# Antibody Fv design against a bacterial nucleotidyltransferase domain-containing protein

Target sequence: MSHKKDEIISLLKDFFQVRGDSYQIDMAFLYGSQAGGYPRGDSDVDVAVLFLPNQENEDVIFKRVTEISLSLSGILGKDVNLLVLDRDFKRPMLQYNAIVLGIPVFIRGFDSYIGLYLEALYQMEDFSLFGIEWQLTISERRLKGDFNG

Starting Fv, numbered sequentially along each chain: VH: QVHLVQSGSELKKPGASVKVSCKASGYTLKYSSIKWVRQAPGQGLEWMGWIMAVSGDSAYAQGFTGRFVFSLDTSVDTAFLEISSLKTEDTGIYYCATSLLHFNREIGIATITPDVWGRGTLVTVSS VL: QSVLTQPPSASGTPGQSVNISCSGSSSNIGFSDVYWYQQLPGTAPKLLIYRDNERPSGVPDRFSGSKSDTSASLAISGLRSEDEADYYCATLDIKLGIWLFGGGTKLTVL

In silico complex, binder last:
Amino acid sequence: MSHKKDEIISLLKDFFQVRGDSYQIDMAFLYGSQAGGYPRGDSDVDVAVLFLPNQENEDVIFKRVTEISLSLSGILGKDVNLLVLDRDFKRPMLQYNAIVLGIPVFIRGFDSYIGLYLEALYQMEDFSLFGIEWQLTISERRLKGDFNG
Amino acid sequence: QVHLVQSGSELKKPGASVKVSCKASGYTLKYSSIKWVRQAPGQGLEWMGWIMAVSGDSAYAQGFTGRFVFSLDTSVDTAFLEISSLKTEDTGIYYCATSLLHFNREIGIATITPDVWGRGTLVTVSS
Amino acid sequence: QSVLTQPPSASGTPGQSVNISCSGSSSNIGFSDVYWYQQLPGTAPKLLIYRDNERPSGVPDRFSGSKSDTSASLAISGLRSEDEADYYCATLDIKLGIWLFGGGTKLTVL
Repeated sequence: MSHKKDEIISLLKDFFQVRGDSYQIDMAFLYGSQAGGYPRGDSDVDVAVLFLPNQENEDVIFKRVTEISLSLSGILGKDVNLLVLDRDFKRPMLQYNAIVLGIPVFIRGFDSYIGLYLEALYQMEDFSLFGIEWQLTISERRLKGDFNG
Repeated sequence: QVHLVQSGSELKKPGASVKVSCKASGYTLKYSSIKWVRQAPGQGLEWMGWIMAVSGDSAYAQGFTGRFVFSLDTSVDTAFLEISSLKTEDTGIYYCATSLLHFNREIGIATITPDVWGRGTLVTVSS
Repeated sequence: QSVLTQPPSASGTPGQSVNISCSGSSSNIGFSDVYWYQQLPGTAPKLLIYRDNERPSGVPDRFSGSKSDTSASLAISGLRSEDEADYYCATLDIKLGIWLFGGGTKLTVL
């Protein structure tokens, strides 16, 4: 793991440790190329956040997104892309990349994190992996005439 | 098109105060961070600090804590730098620059665009 | 004696290439994005390079940036008389928690 990656993680953890409660953050992740351990020299820093439930006022959400984005960019001296996660998994592949493949930098509760992690796996496998594999298995049996078992 | 319009030159005596304005057009200030930069005569550029429009939070670089105050009036999309108890060494050009946020609500991603700079305000402090 | 060290001057003739260096440390250039600014006489600084090597719209491709370890470089190819200006590097120092400008380089086109 590069010294640069370790420092990004440390700065993100420090920020969310101090500000996570005031922004009502449930969990946060470093993801994308910086999380992979071999970032390009000009890579953006991709950060994902999930707010606690009951964040319904768009003005409050936008204020928090603005403050987090500008603060992190000012702390890191790098452009930060801030992804706002949702519990409906409207973008299952993108959220899988953040929650499962990313590095957690803030976790309010371990049980909540594990629950979301498993949901991300389920949504991704249910949507793409198991569905495709099942279709391929059925197609292979039809081509072989495998109705005797 | 986003641009920053700064107030005109100021001539002041030591001990006075000055308030430099920086008005945004083509963009609302509430989605931005305003940075201030000083350039003394014949010298390089010097970061003074910043103010975040949406929260009013500000930070000042070392040497700019005390007599230098950043403020905002979002109703007229204008940032201000006030310098009190002026000294002759405060003579210089004062620039504002903004960092802009764009939030794509459809995909849930916020990004920051490159800075935009004002043309500067000359402040001259002499006896 | 800026934390970011630039040569105080550079020169070239029309058509040549010049490089302007910016030396820092692991807590600034070695970590944070590097920006380059051009300041023509009597004007405000203009952004030439951001994110180490990217050009904003309207900046000619004869301006390019690079970074290696704790040093950054601005390259100007096909030098023209209108390139005569002061050039500044800038970045954040994550240990000091402050933005820095280099001391500036005065480019003369002979």

Every structure and outcome here reflects a prediction model's view of the interface, with nothing measured at the bench.

## 1. Heavy L101V

Heavy L101V gave a much better predicted binder. In CDR-H3, leucine had rested against target F62 and T66, whereas valine touched T66 and L70, further along the same helix. The shorter, branched side chain may have let the loop sit more snugly. This mutant became the parent sequence.

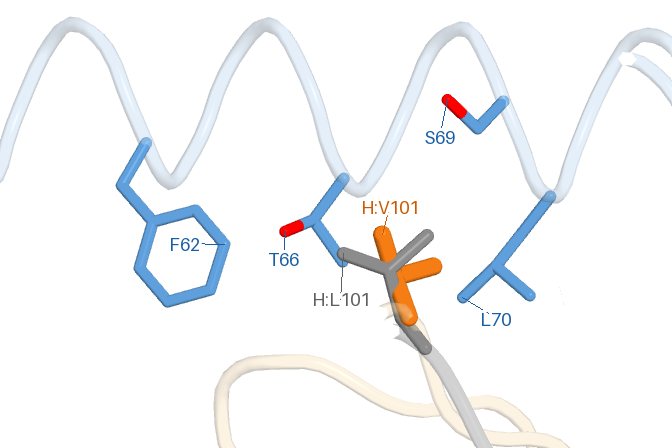
Heavy L101V near target F62, T66 and L70, with the old side chain gray, the new one orange and target residues blue. In every panel, a dashed line is a polar contact in that particular model; the discussion ignores those that don't recur across predictions.

## 2. Heavy I112G

Heavy I112G was predicted to impair binding. The CDR-H3 isoleucine had covered target L70, while glycine only grazed V80. Losing that hydrophobic cover and loosening the backbone probably both hurt, and the parent sequence was kept.

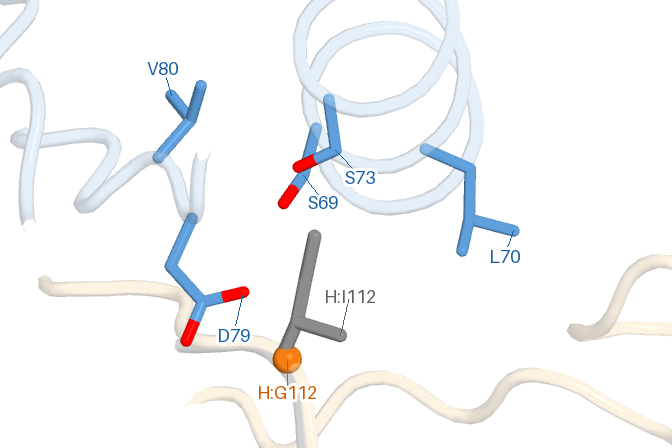
Heavy I112G with target S69, L70 and V80.

## 3. Heavy S99A, F103E and G108A with light S32K

This mutant was strongly disfavored by the calculation, which found no reliable binding pose. In the parent sequence, heavy F103 had nestled against target F62, V65 and V84, a greasy patch ill suited to glutamate. Heavy G108 had made a backbone hydrogen bond to target V84, light S32 had bonded to the target L76 backbone, and heavy S99 had hardly reached the target. Burying a charge was a plausible culprit, but no change was tested alone.

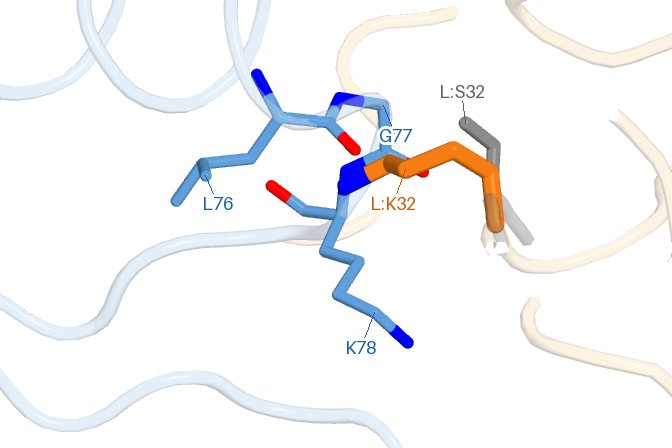
Light S32K laid onto the earlier design's pose, beside target L76, G77 and K78.

## 4. Heavy A110V

With heavy A110V, the model judged binding far less likely. Valine kept this CDR-H3 position's backbone hydrogen bond to target L82 and added contact with V65 and L82, but neighboring heavy I109 lost target L83. The extra bulk may have nudged the loop out of its fit along the target strand. Alanine stayed.

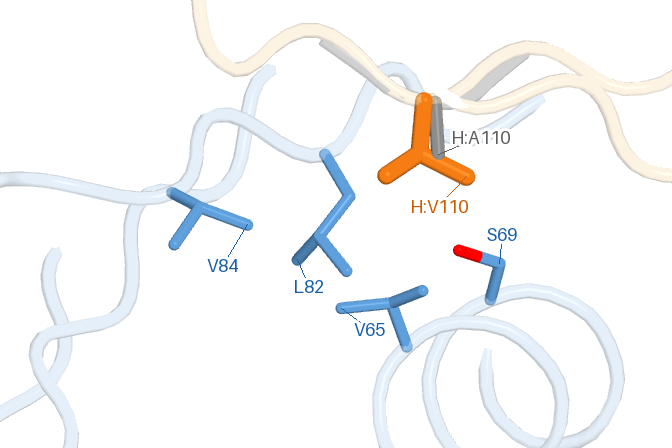
Heavy A110V among target V65, S69, L82 and V84.

## 5. Heavy S33L, S99R, F103Y and E106D

Together these changes were predicted to improve binding. Heavy L33 in CDR-H1 lay against target L70, which serine had only brushed, and heavy R99 formed a new salt bridge with target D79. Heavy Y103 kept the aromatic contacts with target F62, V65 and V84, while heavy position 106 went from scarcely touching target R91 to no stable contact.

The added hydrophobic cover and charge pair were plausible contributors, though neither was isolated. The whole set was carried into the new parent sequence.

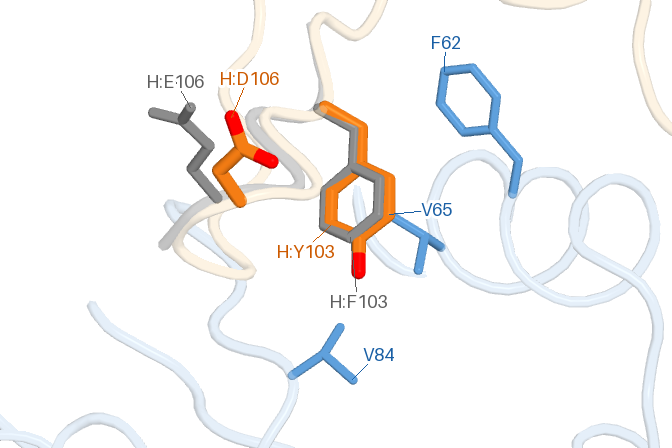
Heavy F103Y and E106D, with target F62, V65 and V84.

## 6. Heavy G108A and A110P with light F31L and L92I

This combination was a far poorer predicted binder, with no dependable pose. Heavy G108 and A110 had paired with the target backbone at V84 and L82, and proline lacks the amide hydrogen such pairing can require. Light F31 had spread over target K4, E7, I8, L76 and K78, and light L92 had touched G77. Disrupted pairing or the missing ring could have explained the result, and the mutant was dropped.

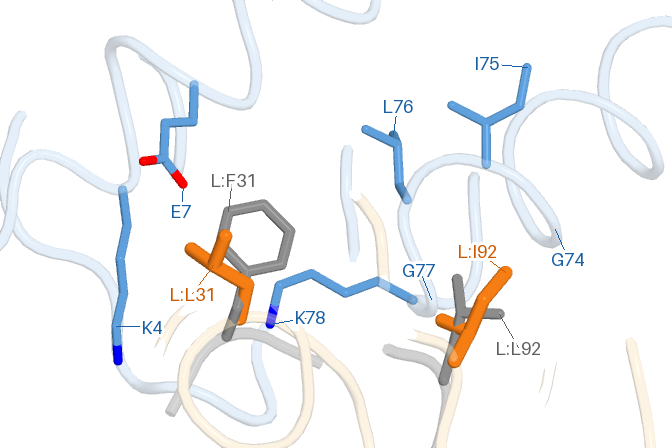
Light F31L and L92I near target K4, E7, L76 and G77.

## 7. Light D33L

The calculation strongly disfavored light D33L and could not place the Fv with confidence. The CDR-L1 aspartate had made a backbone hydrogen bond to target G77 and leaned on K78, close to the like charge of D79. Leucine removed that possible repulsion, but probably put a greasy group where a polar one was needed. Aspartate was retained.

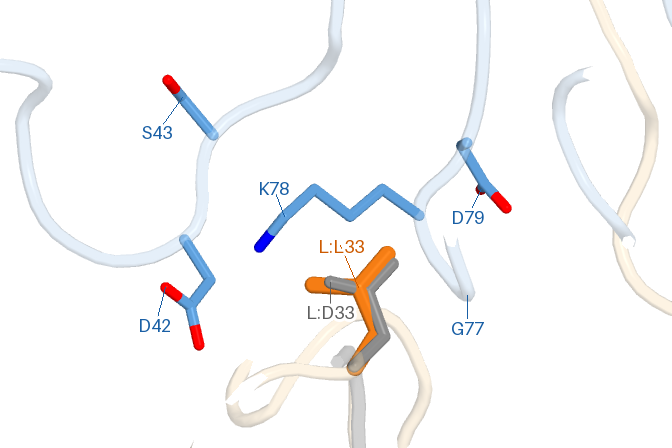
Light D33L beside target D42, S43, G77, K78 and D79.

## 8. Heavy L33V with light S32N, D33S and D52I

By the model, this mutant was much less likely to bind, and no trustworthy pose emerged. Heavy L33 had covered target L70, light S32 and D33 had met the target loop at G77 and K78, and light D52 had made no lasting contact. Shortening heavy L33 or disturbing CDR-L1 might have been responsible, but the effects could not be separated.

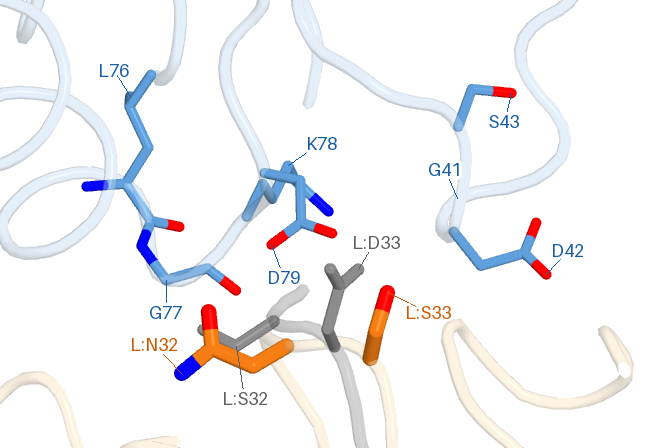
Light D33S and S32N near target L76, G77, K78 and D79.

## 9. Light D33N

Light D33N left predicted binding about the same. Asparagine kept the contacts with target G77 and K78, shed the charge beside D79 and hydrogen bonded to the backbones of S43 and D79. Set against the leucine result, this suggested that polarity and shape mattered more here than charge. The new bonds brought no clear gain, so the parent sequence stood.

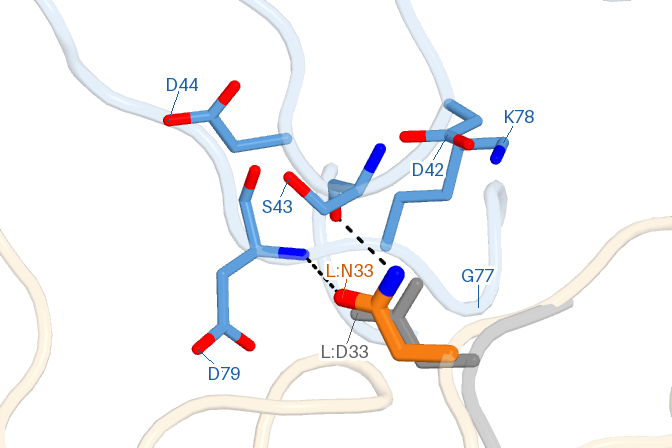
Light D33N with target S43, G77, K78 and D79.

## 10. Heavy Y31D, S55W and R105Q with light F31V

These changes were predicted to impair binding severely. Light V31 only skimmed target L76 and K78, giving up the ring's broad footprint. Heavy Q105 still touched target E58 but lost the salt bridge, and heavy D31 kept target F62 but lost T66. Heavy W55 gained a hydrogen bond to target E67, which apparently could not offset the combined losses.

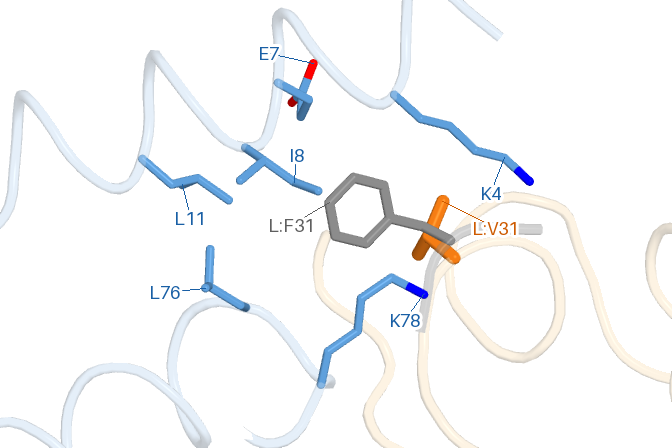
Light F31V facing target K4, E7, I8, L76 and K78.

## 11. Light L92E

The calculation was essentially indifferent to light L92E. Glutamate touched target G77 just as leucine had, suggesting that this CDR-L3 contact did not depend on a hydrophobic side chain. Leucine remained in the parent sequence.

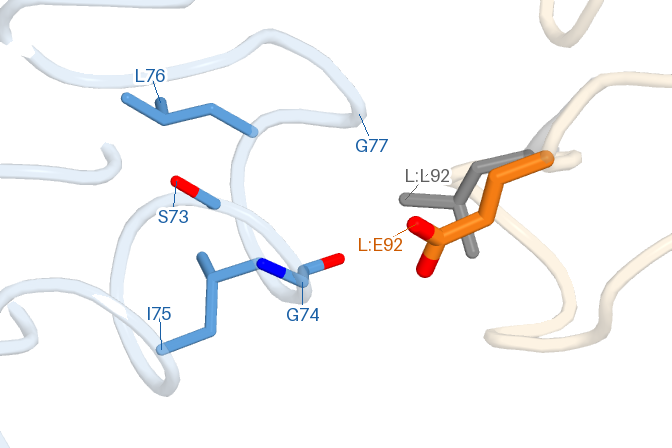
Light L92E near target I75, L76 and G77.

## 12. Heavy L100I

Heavy L100I gave a comparable predicted binder. Neither side chain at this CDR-H3 position held a persistent contact with the target, which fitted the neutral result. The change was not adopted.

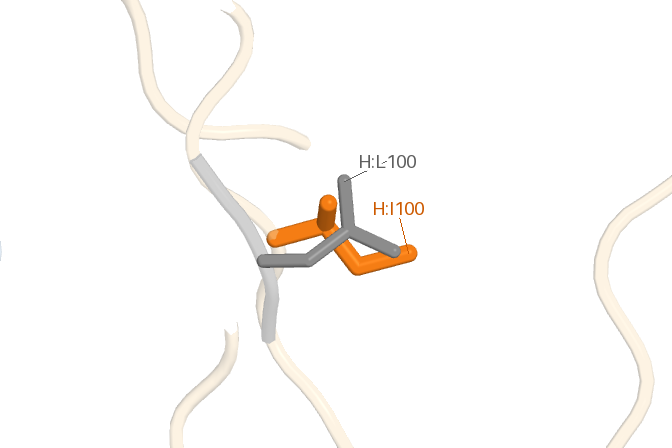
Heavy L100I, with no target residue close enough to be drawn.

## 13. Heavy L33R, D57G, V101L and R105H

This set was heavily disfavored by the calculation, and its pose was too uncertain to read. It put a charge where heavy L33 had covered target L70 and replaced the arginine paired with target E58. It also undid the favorable valine at heavy position 101, while heavy D57 had only fleetingly met target R19. The first mutant cast suspicion on that reversal, but its share of the loss was unknown.

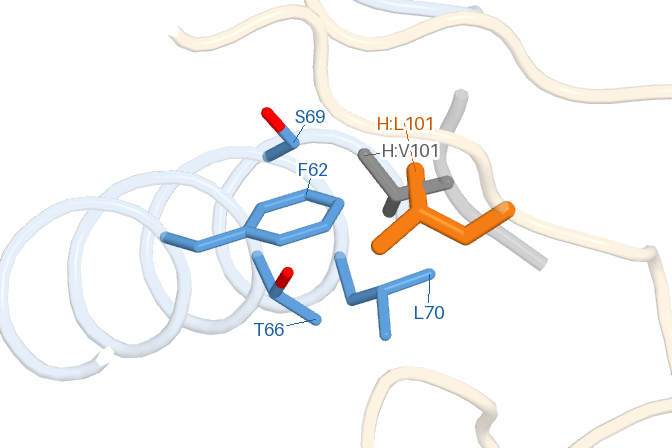
Heavy V101L laid onto the earlier design's pose, with target F62, T66 and L70.

## 14. Heavy M52I and Y103F with light D33N and L92F

The model rated this mutant far less likely to bind. In CDR-H2, heavy I52 touched target L70 and S71, where methionine had touched E67 and L70. Heavy F103 and light F92 kept their predecessors' contacts, and light N33, neutral on its own earlier, again bonded to the target backbone. The contacts did not explain so large a drop, and the mutant was discarded.

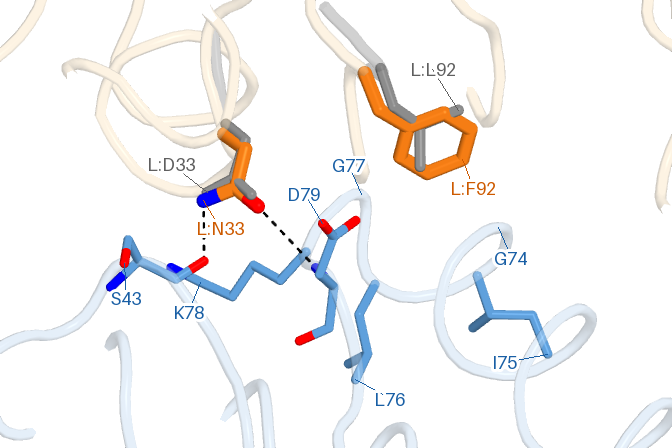
Light D33N and L92F near target S43, G77, K78 and D79.

## 15. Heavy S55G with light G30S, F31S and R51P

The result was a much poorer predicted binder. Light S30 and S31 kept the backbone hydrogen bonds to target K4 and K78, but the ring's packing was gone. Light P51 in CDR-L2 touched target D42 and gave up the salt bridges to D44 and D79, while heavy G55 lost target E67. The surviving backbone bonds seemed unable to make up for these side chains.

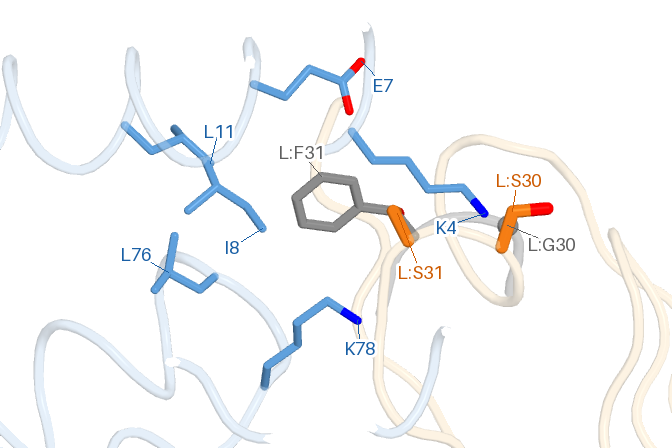
Light F31S and G30S near target K4, E7, I8, L76 and K78.

## What the predictions favor

The best design was the fifth mutant, carrying heavy S33L, S99R, L101V, F103Y and E106D. It was a far better predicted binder than the start, with a confidently modelled interface.

Final Fv: VH: QVHLVQSGSELKKPGASVKVSCKASGYTLKYSLIKWVRQAPGQGLEWMGWIMAVSGDSAYAQGFTGRFVFSLDTSVDTAFLEISSLKTEDTGIYYCATRLVHYNRDIGIATITPDVWGRGTLVTVSS VL: QSVLTQPPSASGTPGQSVNISCSGSSSNIGFSDVYWYQQLPGTAPKLLIYRDNERPSGVPDRFSGSKSDTSASLAISGLRSEDEADYYCATLDIKLGIWLFGGGTKLTVL

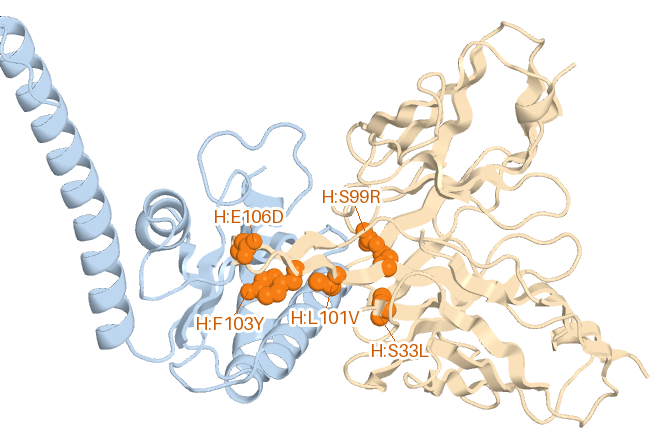
The whole final complex, with the target pale blue, the binder pale orange and side chains that differ from the start as orange spheres.

Along the target helix bearing T66 and L70, the predictions favored fitted hydrophobic side chains: valine over leucine at heavy 101 and isoleucine over glycine at heavy 112. Against the target strand, heavy G108 and A110 supplied backbone pairing, and alanine was strongly preferred to valine at 110. By the target's G77 loop, light 33 accepted aspartate or asparagine but not leucine.

Other preferences rested on combined changes and were less certain. They included leucine at heavy 33 over target L70, an aromatic ring at heavy 103 on target F62, V65 and V84, and phenylalanine at light 31 between target I8 and L76. Arginines at heavy 99, heavy 105 and light 51 matched the target's acidic D79, E58 and D44. Heavy 100 and light 92 each tolerated a lone substitution.

Overall, the predictions argued against crowding the strand pairing, putting charge on hydrophobic patches, making the polar loop contact greasy, and stripping away the rings or arginines.